# Computed optimization of a nanobody against a helical-repeat protein

The most distinctive residue of this site is a glutamate on a target helix, which forms a salt bridge with an arginine in the binder's third loop. Most of the surface around it is greasy or aromatic. The target is a tetratricopeptide repeat-containing protein from Candidatus Kryptonia; such repeats are helical and often mediate protein contacts. The binder is a nanobody, numbered sequentially along the chain shown. Structures and outcomes alike are computed by a prediction model, and no experiment has tested them.

Target: MKNKVLFLTLLMLLFGCSRNSKLDPLKKAEDEHQKGNIKRAIEIYTEFVRANPQNPRAPEVLFKLAQIYLNELKMPTKSTEFFNKIVEDYPKSKEAMKALFMIGFIYANELNDYEKAKIYYQKFLDLYPNSELAVSAKFELENLGRKPEELVK

Starting binder: QVQLVESGGGLVQAGGSLRLSCAASGRTLNIFEMGWFRQAPGKERESVAAIRLLSGVTHYADSVKGRFTISRDNSKNTVYLQMNSLKPEDTAVYYCAARDPLRPSPGSPFAYWGQGTQVTVSS

The two are predicted to dock like this:
């Protein structure tokens, strides 16, 4: 009886994180986001990155946070902070290239800071000259400050 | 992947009104701008109206200013085009389009396009 209770207690300790992991906190955050529970989704995503900075999905979660702050909360400056964290802390991640492009885009199109936009787009072209987004970065550089309808013919 | 579905087209008398809808679905978090384009038979496709989804800033072709209004639904990924005081020259297929800055398209920042909805304005 005592050994059975100790065994169950030890199993719970061994699988304590596993019980939380069975629900996959990233899936829970995504479900909360889809339900419109934006604050709850941010809380779960933020805690994940804080507790698991070495997890291979950390740059993906930071990218999601940047998108939520930009699109749902309409906080472009805060969004650039999350994209910059990917570029600085996860430079070899697949998200880093897209994050760098998005920083330039946000400065140009949402913050109207063309000096910073130029800096980040040029950095993008220096680091990723052959990427699928290189043509887009050059286009954005050449058209800084132009109205959206002037870009579409 | 993003899918755009237009609705609300049809036949209307000159001077009448129509309201077009475009519902975006899929991975819409990267969509920062949506717009309406139109193409009349034998003519090139032209911009009609666009809205930046974050700021709500709108743009209109000169030919529709004061008659058409683009708007968005904050609770859904849907944009609308209210078309008032319609003229026979407004007859065209109207296309919804969406801009994803991470998905380049040749010659246009708009990467996603709907199938189009016919608007016919009779005299």
């Amino acid at each position: 009886m005592k050994n059975k209770v100790l065994f169950l207690t030890l199993l719970m300790l061994l699988f304590g994180c596993s019980r939380n992991s069975k629900l996959d906190p990233l899936k829970k955050a995504e479900d909360e986001h889809q339900k419109g529970n934006i604050k709850r989704a941010i809380e779960i995503y933020t805690e994940f990155v804080r507790a698991n900075p070495q997890n291979p999905r950390a740059p993906e979660v930071l990218f999601k946070l940047a998108q939520i702050y930009l699109n749902e909360l309409k906080m472009p400056t805060k969004s650039t902070e999350f994209f910059n964290k990917i570029v600085e802390d996860y430079p070899k991640s697949k998200e880093a290239m897209k994050a760098l492009f998005m920083i330039g885009f946000i400065y140009a199109n949402e913050l109207n800071d063309y000096e910073k936009a130029k800096i980040y787009y040029q950095k993008f072209l220096d680091l990723y000259p052959n990427s699928e987004l290189a043509v887009s970065a050059k286009f954005e550089l050449e058209n800084l400050g132009r109205k959206p309808e002037e870009l579409v013919k | 992947q993003v899918q755009l579905v237009e609705s609300g087209g049809g036949l209307v008398q000159a001077g009448g009104s129509l309201r077009l809808s475009c519902a975006a679905s899929g991975r819409t978090l990267n969509i920062f701008e949506m717009g309406w384009f139109r193409q009349a038979p034998g003519k090139e496709r032209e911009s009609v109206a666009a809205i930046r989804l974050l700021s709500g800033v709108t743009h209109y072709a000169d030919s529709v200013k004061g008659r058409f209004t683009i708007s968005r639904d904050n609770s859904k990924n849907t944009v609308y085009l209210q078309m008032n005081s319609l003229k026979p020259e407004d007859t065209a297929v109207y296309y919804c389009a969406a801009r994803d800055p991470l998905r380049p398209s040749p010659g246009s920042p708009f990467a996603y396009w709907g199938q189009g909805t016919q608007v016919t304005v009779s005299s």

The glutamate is target E140, and its partner is binder R99 in CDR3. Nearby, binder P101 and L102 lie against target F101, M102, F105 and K98. CDR1 and CDR2 cover target Q67, L70, N71, K74 and E110, while binder P109 and F110 reach the target's tail at L151 and V152. The starting design is the first incumbent.

1. Candidate 1 carries the substitutions I31R, E33M and L54F. Benchmarked against the incumbent, it is predicted to rank lower for binding, so the incumbent stays. In the incumbent, E33 (CDR1) touches target P148 and L54 (CDR2) rests on L70, K74 and E110, while I31 has no steady contact. None of the new side chains is placed reliably, so the contacts cannot show which one does the harm.

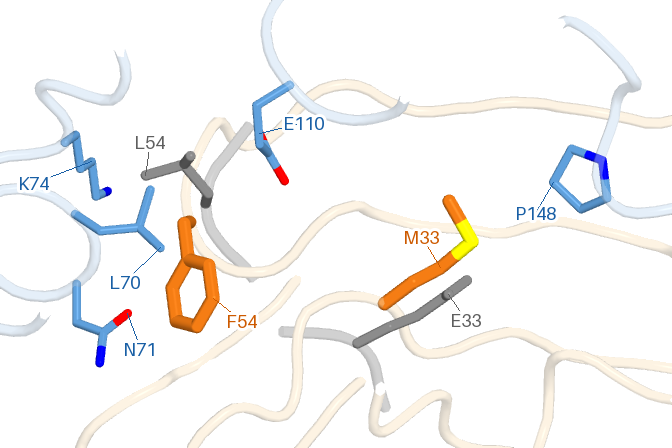
L54F and E33M on the binder, old side chains gray and new ones orange, with target L70, N71, K74, E110 and P148 in blue. These views use one predicted model apiece and draw its polar contacts as dashes; the text follows the consensus of the predictions, so the two can differ.

2. Candidate 2 carries P104K and P109V, both in CDR3. Here the pair is predicted to keep binding steady, and the incumbent is retained. P104 sits against target L133; K104 moves to E132, a plausible exchange of a greasy contact for one between opposite charges. V109 keeps the contact with L151 and adds F139.

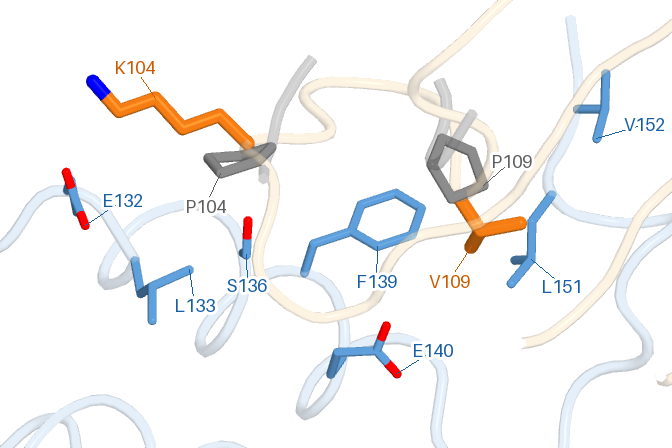
P109V and P104K, with target E132, L133, S136, F139, E140, L151 and V152.

3. Candidate 3 carries L53D in CDR2 and R99E in CDR3. After these substitutions, the model expects a loss in affinity relative to the incumbent, which stands. L53 has no steady contact, but R99 lies on target F105 and pairs with E140. Glutamate would put a negative charge where the target is already negative, a likely cause of the loss, though E99 has no reliable placement and L53D may contribute.

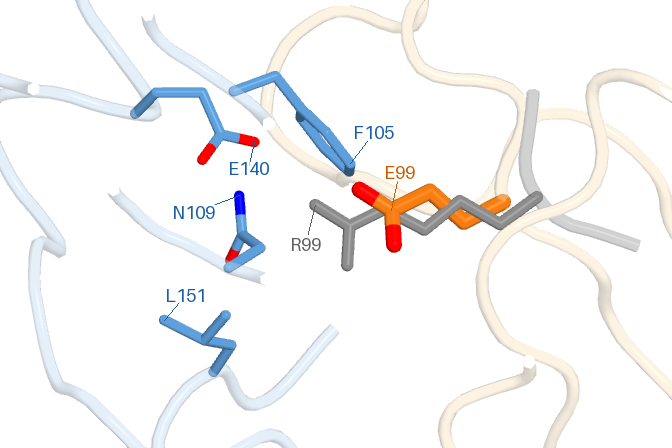
R99E, with target F105, N109, E140 and L151.

4. Candidate 4 carries R52Y in CDR2 with S108T and P109M in CDR3. Together, within the binding region, they are predicted to disfavor binding to the target, and the incumbent stays. The R52 side chain hydrogen-bonds to the backbone of target N109, P109 covers L151, and S108 only grazes V152. Tyrosine lacks arginine's charge and length, which may cost the N109 contact, but none of the three new residues is confidently positioned.

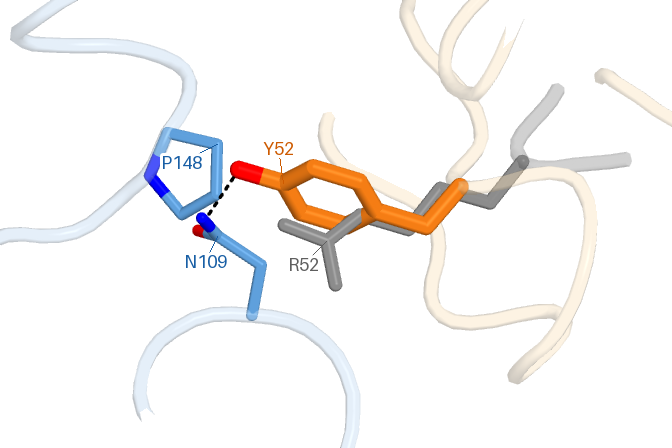
R52Y, with target N109 and P148.

5. Candidate 5 carries L29S and F32Y in CDR1 and L54I in CDR2. In silico, the trio should raise affinity for the target, and it becomes the incumbent. Y32 keeps the contacts F32 had with target L70, N71, M102 and F105, and adds a hydrogen bond to N71, probably through the hydroxyl that phenylalanine lacks. S29 gives up its contact with Q67 but keeps its backbone hydrogen bond to N71. I54 still covers L70 and K74, trading E110 for N71. The gain belongs to the set.

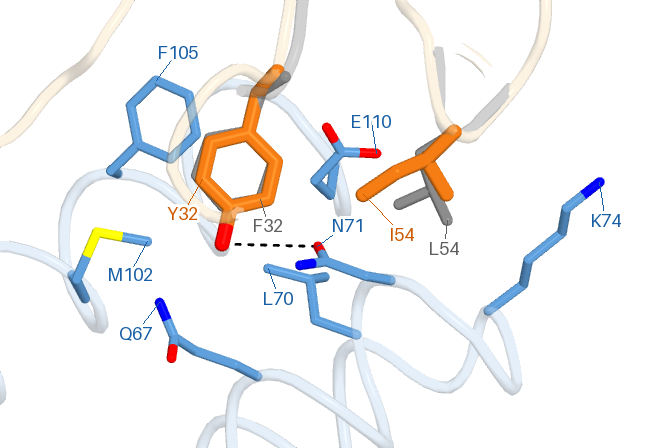
F32Y and L54I, with target Q67, L70, N71, K74, M102, F105 and E110.

6. Candidate 6 carries P104A and G107I, both in CDR3. With them in place, the binder is predicted to underperform the incumbent, which is kept. P104 now touches target E132 and L133; A104 loses both and gains only a backbone hydrogen bond to S136. The smaller side chain probably covers less of the surface. Residue 107 grazes F139 and L151 before and after, so isoleucine brings no visible benefit.

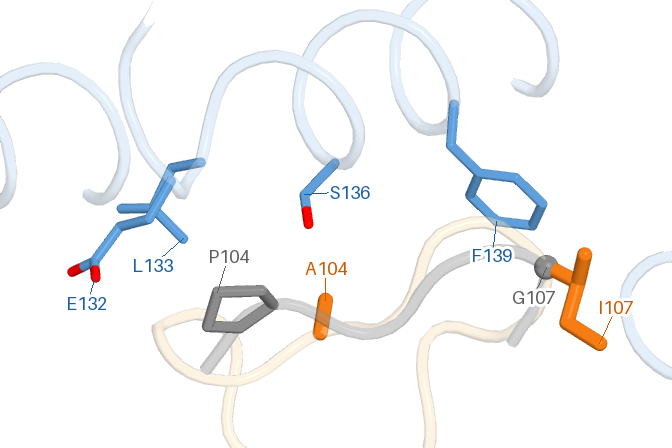
P104A and G107I, with target E132, L133, S136 and F139.

7. Candidate 7 carries Y32F in CDR1 and P109L in CDR3. Benchmarked against the incumbent, it is predicted to rank lower for binding, and it is set aside. F32 loses the hydrogen bond to target N71 along with contacts to L70, N71 and M102, keeping F105 and adding E110. L109 retains F139 and L151 but leaves V152. The missing hydroxyl is a likely contributor, though P109L changes at the same time.

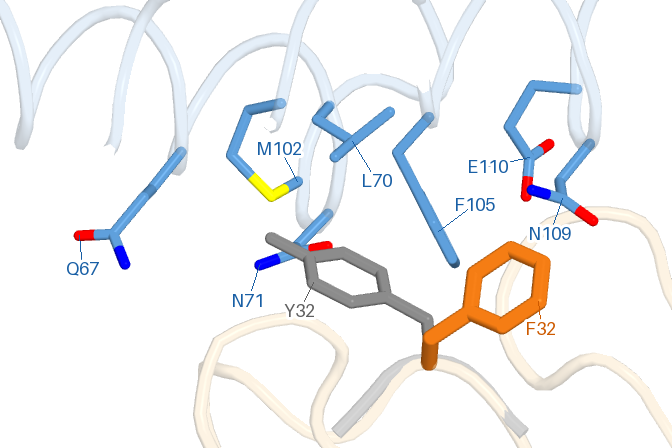
Y32F, with target Q67, L70, N71, M102, F105, N109 and E110.

8. Candidate 8 carries R99N and F110D, both in CDR3. Here the pair is predicted to lower binding by a large margin, so the incumbent stays. R99 lies on target F105, hydrogen-bonds to N109 and pairs with E140; F110 rests on V152. Asparagine has no charge to offer E140, and aspartate is a poor match for a greasy valine. Neither new residue has a dependable position, and the two effects cannot be separated.

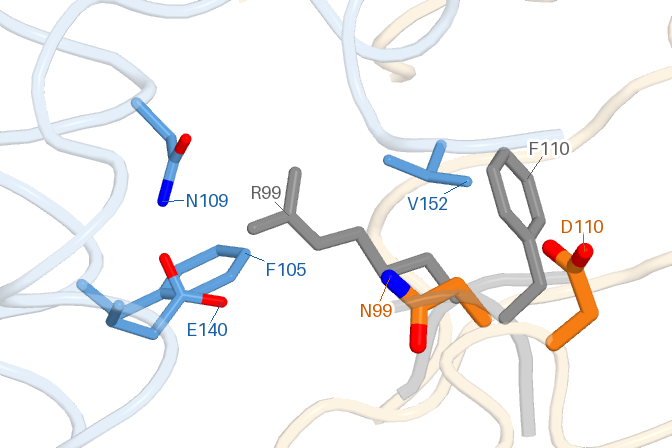
R99N and F110D, with target F105, N109, E140 and V152.

9. Candidate 9 carries S29G in CDR1, R52I in CDR2 and P104N in CDR3. After these substitutions, the model expects a large loss in affinity relative to the incumbent, which remains. At stake are the backbone hydrogen bond from S29 to target N71, the R52 side chain's bond to the backbone of N109, and P104's contacts with E132 and L133. Isoleucine cannot hydrogen-bond through its side chain, which may explain part of the drop; the new positions are too uncertain to say more.

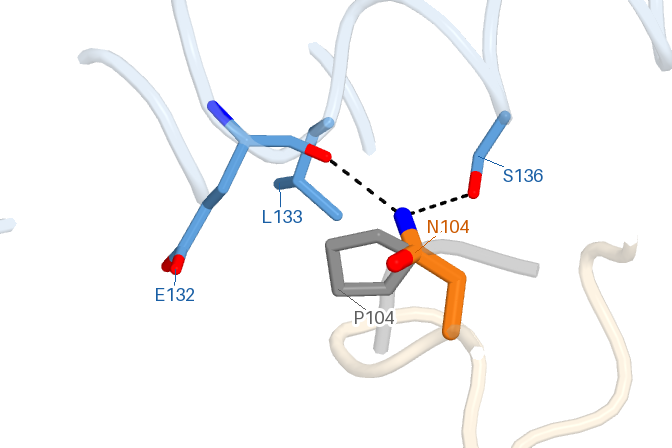
P104N, with target E132, L133 and S136.

10. Candidate 10 carries L102F and S108R, both in CDR3. Together, within the binding region, they are predicted to disfavor binding strongly, and the incumbent stands. L102 nestles among target F63, K98, F101 and M102. F102 loses F63 and reaches L133 instead, while neighboring P101 loses M102; the bulkier ring may fit this spot less well. R108 gains a hydrogen bond to the backbone of K153, so the contacts alone do not account for so large a fall.

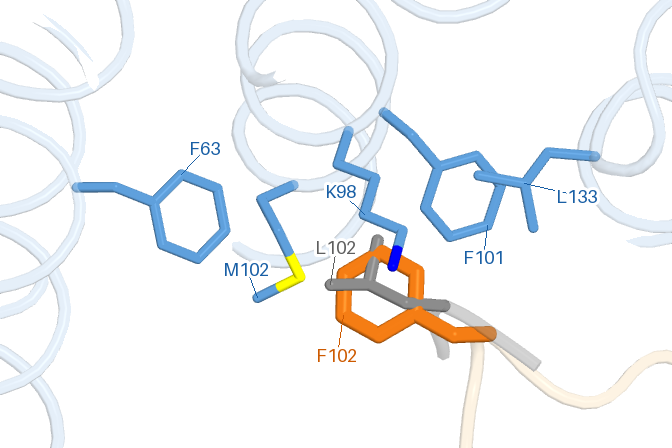
L102F, with target F63, K98, F101, M102 and L133.

11. Candidate 11 carries Y32I in CDR1 and G107Y in CDR3. In silico, the pair should lower affinity for the target markedly, so the incumbent is unchanged. I32 keeps only target F105, losing the hydrogen bond to N71 and the contacts with L70, N71 and M102. Isoleucine has neither ring nor hydroxyl, a probable part of the cause. Y107 still only grazes F139 and L151. The whole binder also shifts, which blurs the share of each substitution.

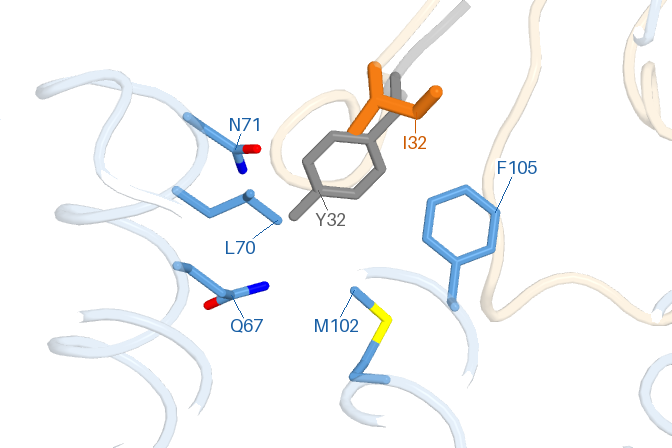
Y32I, with target Q67, L70, N71, M102 and F105.

12. Candidate 12 carries Y32L in CDR1 and I54W in CDR2. With them in place, the binder is predicted to underperform the incumbent by a wide margin, and it is not carried forward. L32 holds target L70 and F105 but loses N71 and M102. W54 gives up L70 and K74 for E72, keeping N71. Lost polarity at 32 and excess bulk at 54 are both plausible causes. Binder E33 also ends up near target E149, which has the same charge.

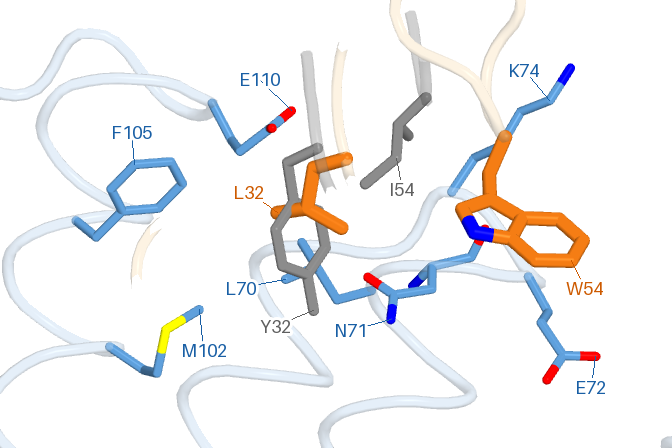
Y32L and I54W, with target L70, N71, E72, K74, M102, F105 and E110.

13. Candidate 13 carries H59M in CDR2 and S108Y in CDR3. Benchmarked against the incumbent, it is predicted to rank equally for binding, so the incumbent is retained. M59 keeps H59's contact with target P148. Y108 settles on S136, F139 and E140 and hydrogen-bonds to E140, whereas S108 only grazed F139 and V152. P109 loses F139, which may offset the new contacts.

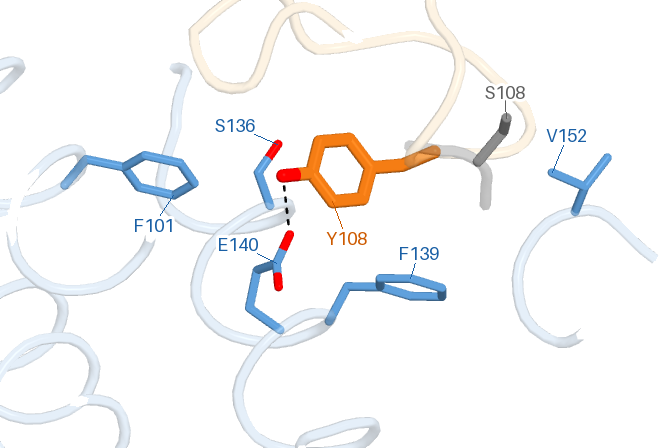
S108Y, with target F101, S136, F139, E140 and V152.

14. Candidate 14 carries S55K in CDR2 and S108T in CDR3. Here the pair is predicted to raise binding, and it becomes the incumbent. S55 has no steady contact; the longer K55 side chain hydrogen-bonds to the backbone of target E110. T108 loses the faint contacts of S108. The new bond is the likelier source of the gain, though the substitutions are not tested apart.

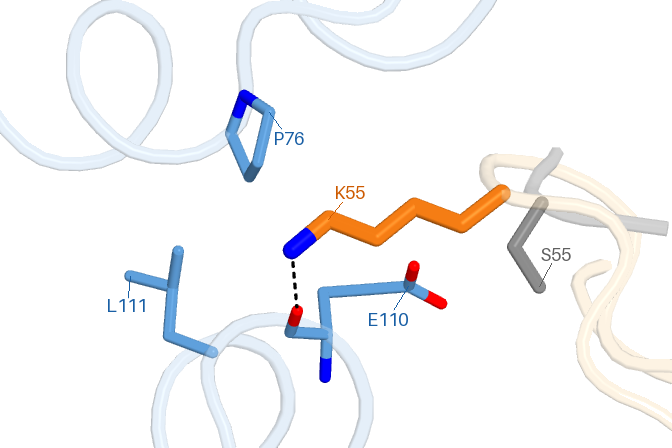
S55K, with target P76, E110 and L111.

15. Candidate 15 carries S29N and E33L, both in CDR1. After these substitutions, the model expects a gain in affinity over the incumbent, and the candidate takes its place. Residue 29 keeps the same backbone hydrogen bond to target N71. E33 barely reached P148, while L33 rests firmly on it, a better match of greasy surfaces. Binder F37 and A50 now touch E149, although R52 loses N109 and H59 loses P148.

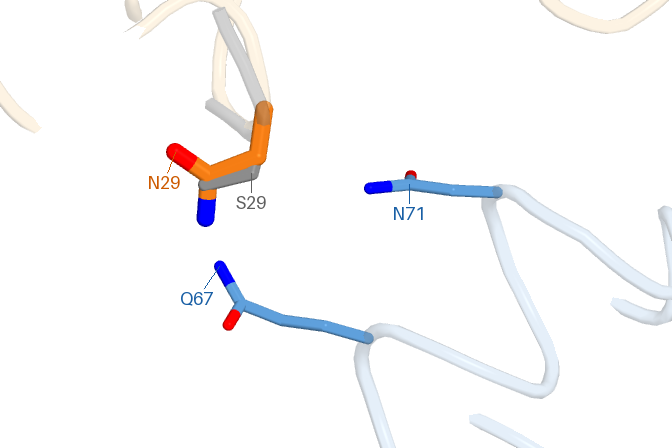
S29N, with target Q67 and N71.

Candidate 15 is the overall best, predicted to bind far better than the starting design.

Final binder: QVQLVESGGGLVQAGGSLRLSCAASGRTNNIYLMGWFRQAPGKERESVAAIRLIKGVTHYADSVKGRFTISRDNSKNTVYLQMNSLKPEDTAVYYCAARDPLRPSPGTPFAYWGQGTQVTVSS

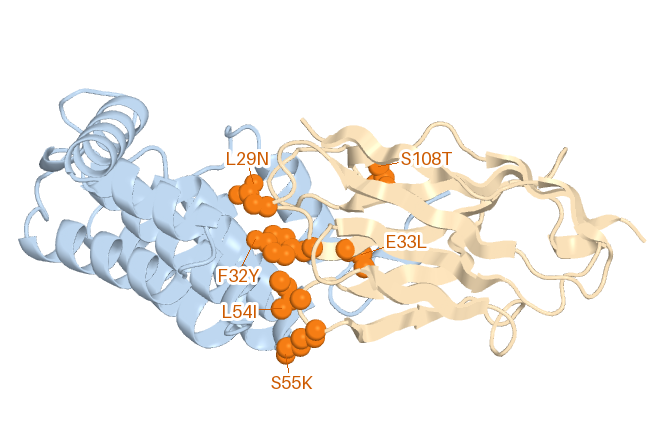
The whole final complex, target pale blue and binder pale orange, with side chains that differ from the start as orange spheres.

The predictions favor a binder that keeps a positive charge at 99, facing target E140: both replacements there fall in losing candidates. Position 32 favors tyrosine, which combines an aromatic ring with a hydrogen bond to N71; phenylalanine, isoleucine and leucine all accompany losses. Position 102 suits leucine, and a larger ring is best avoided. At 54 a compact aliphatic side chain serves well, while both aromatic replacements sit in losing sets. Lysine at 55 and leucine at 33 look helpful, against the backbone of E110 and against P148, though methionine at 33 appears in a losing trio. At 104, proline works and lysine is tolerated beside E132; alanine and asparagine accompany losses. Position 110 favors a greasy ring near V152 over a negative charge. Position 108 is more forgiving. Since nearly every lesson comes from combined substitutions, each is a lead to test singly, not a settled rule.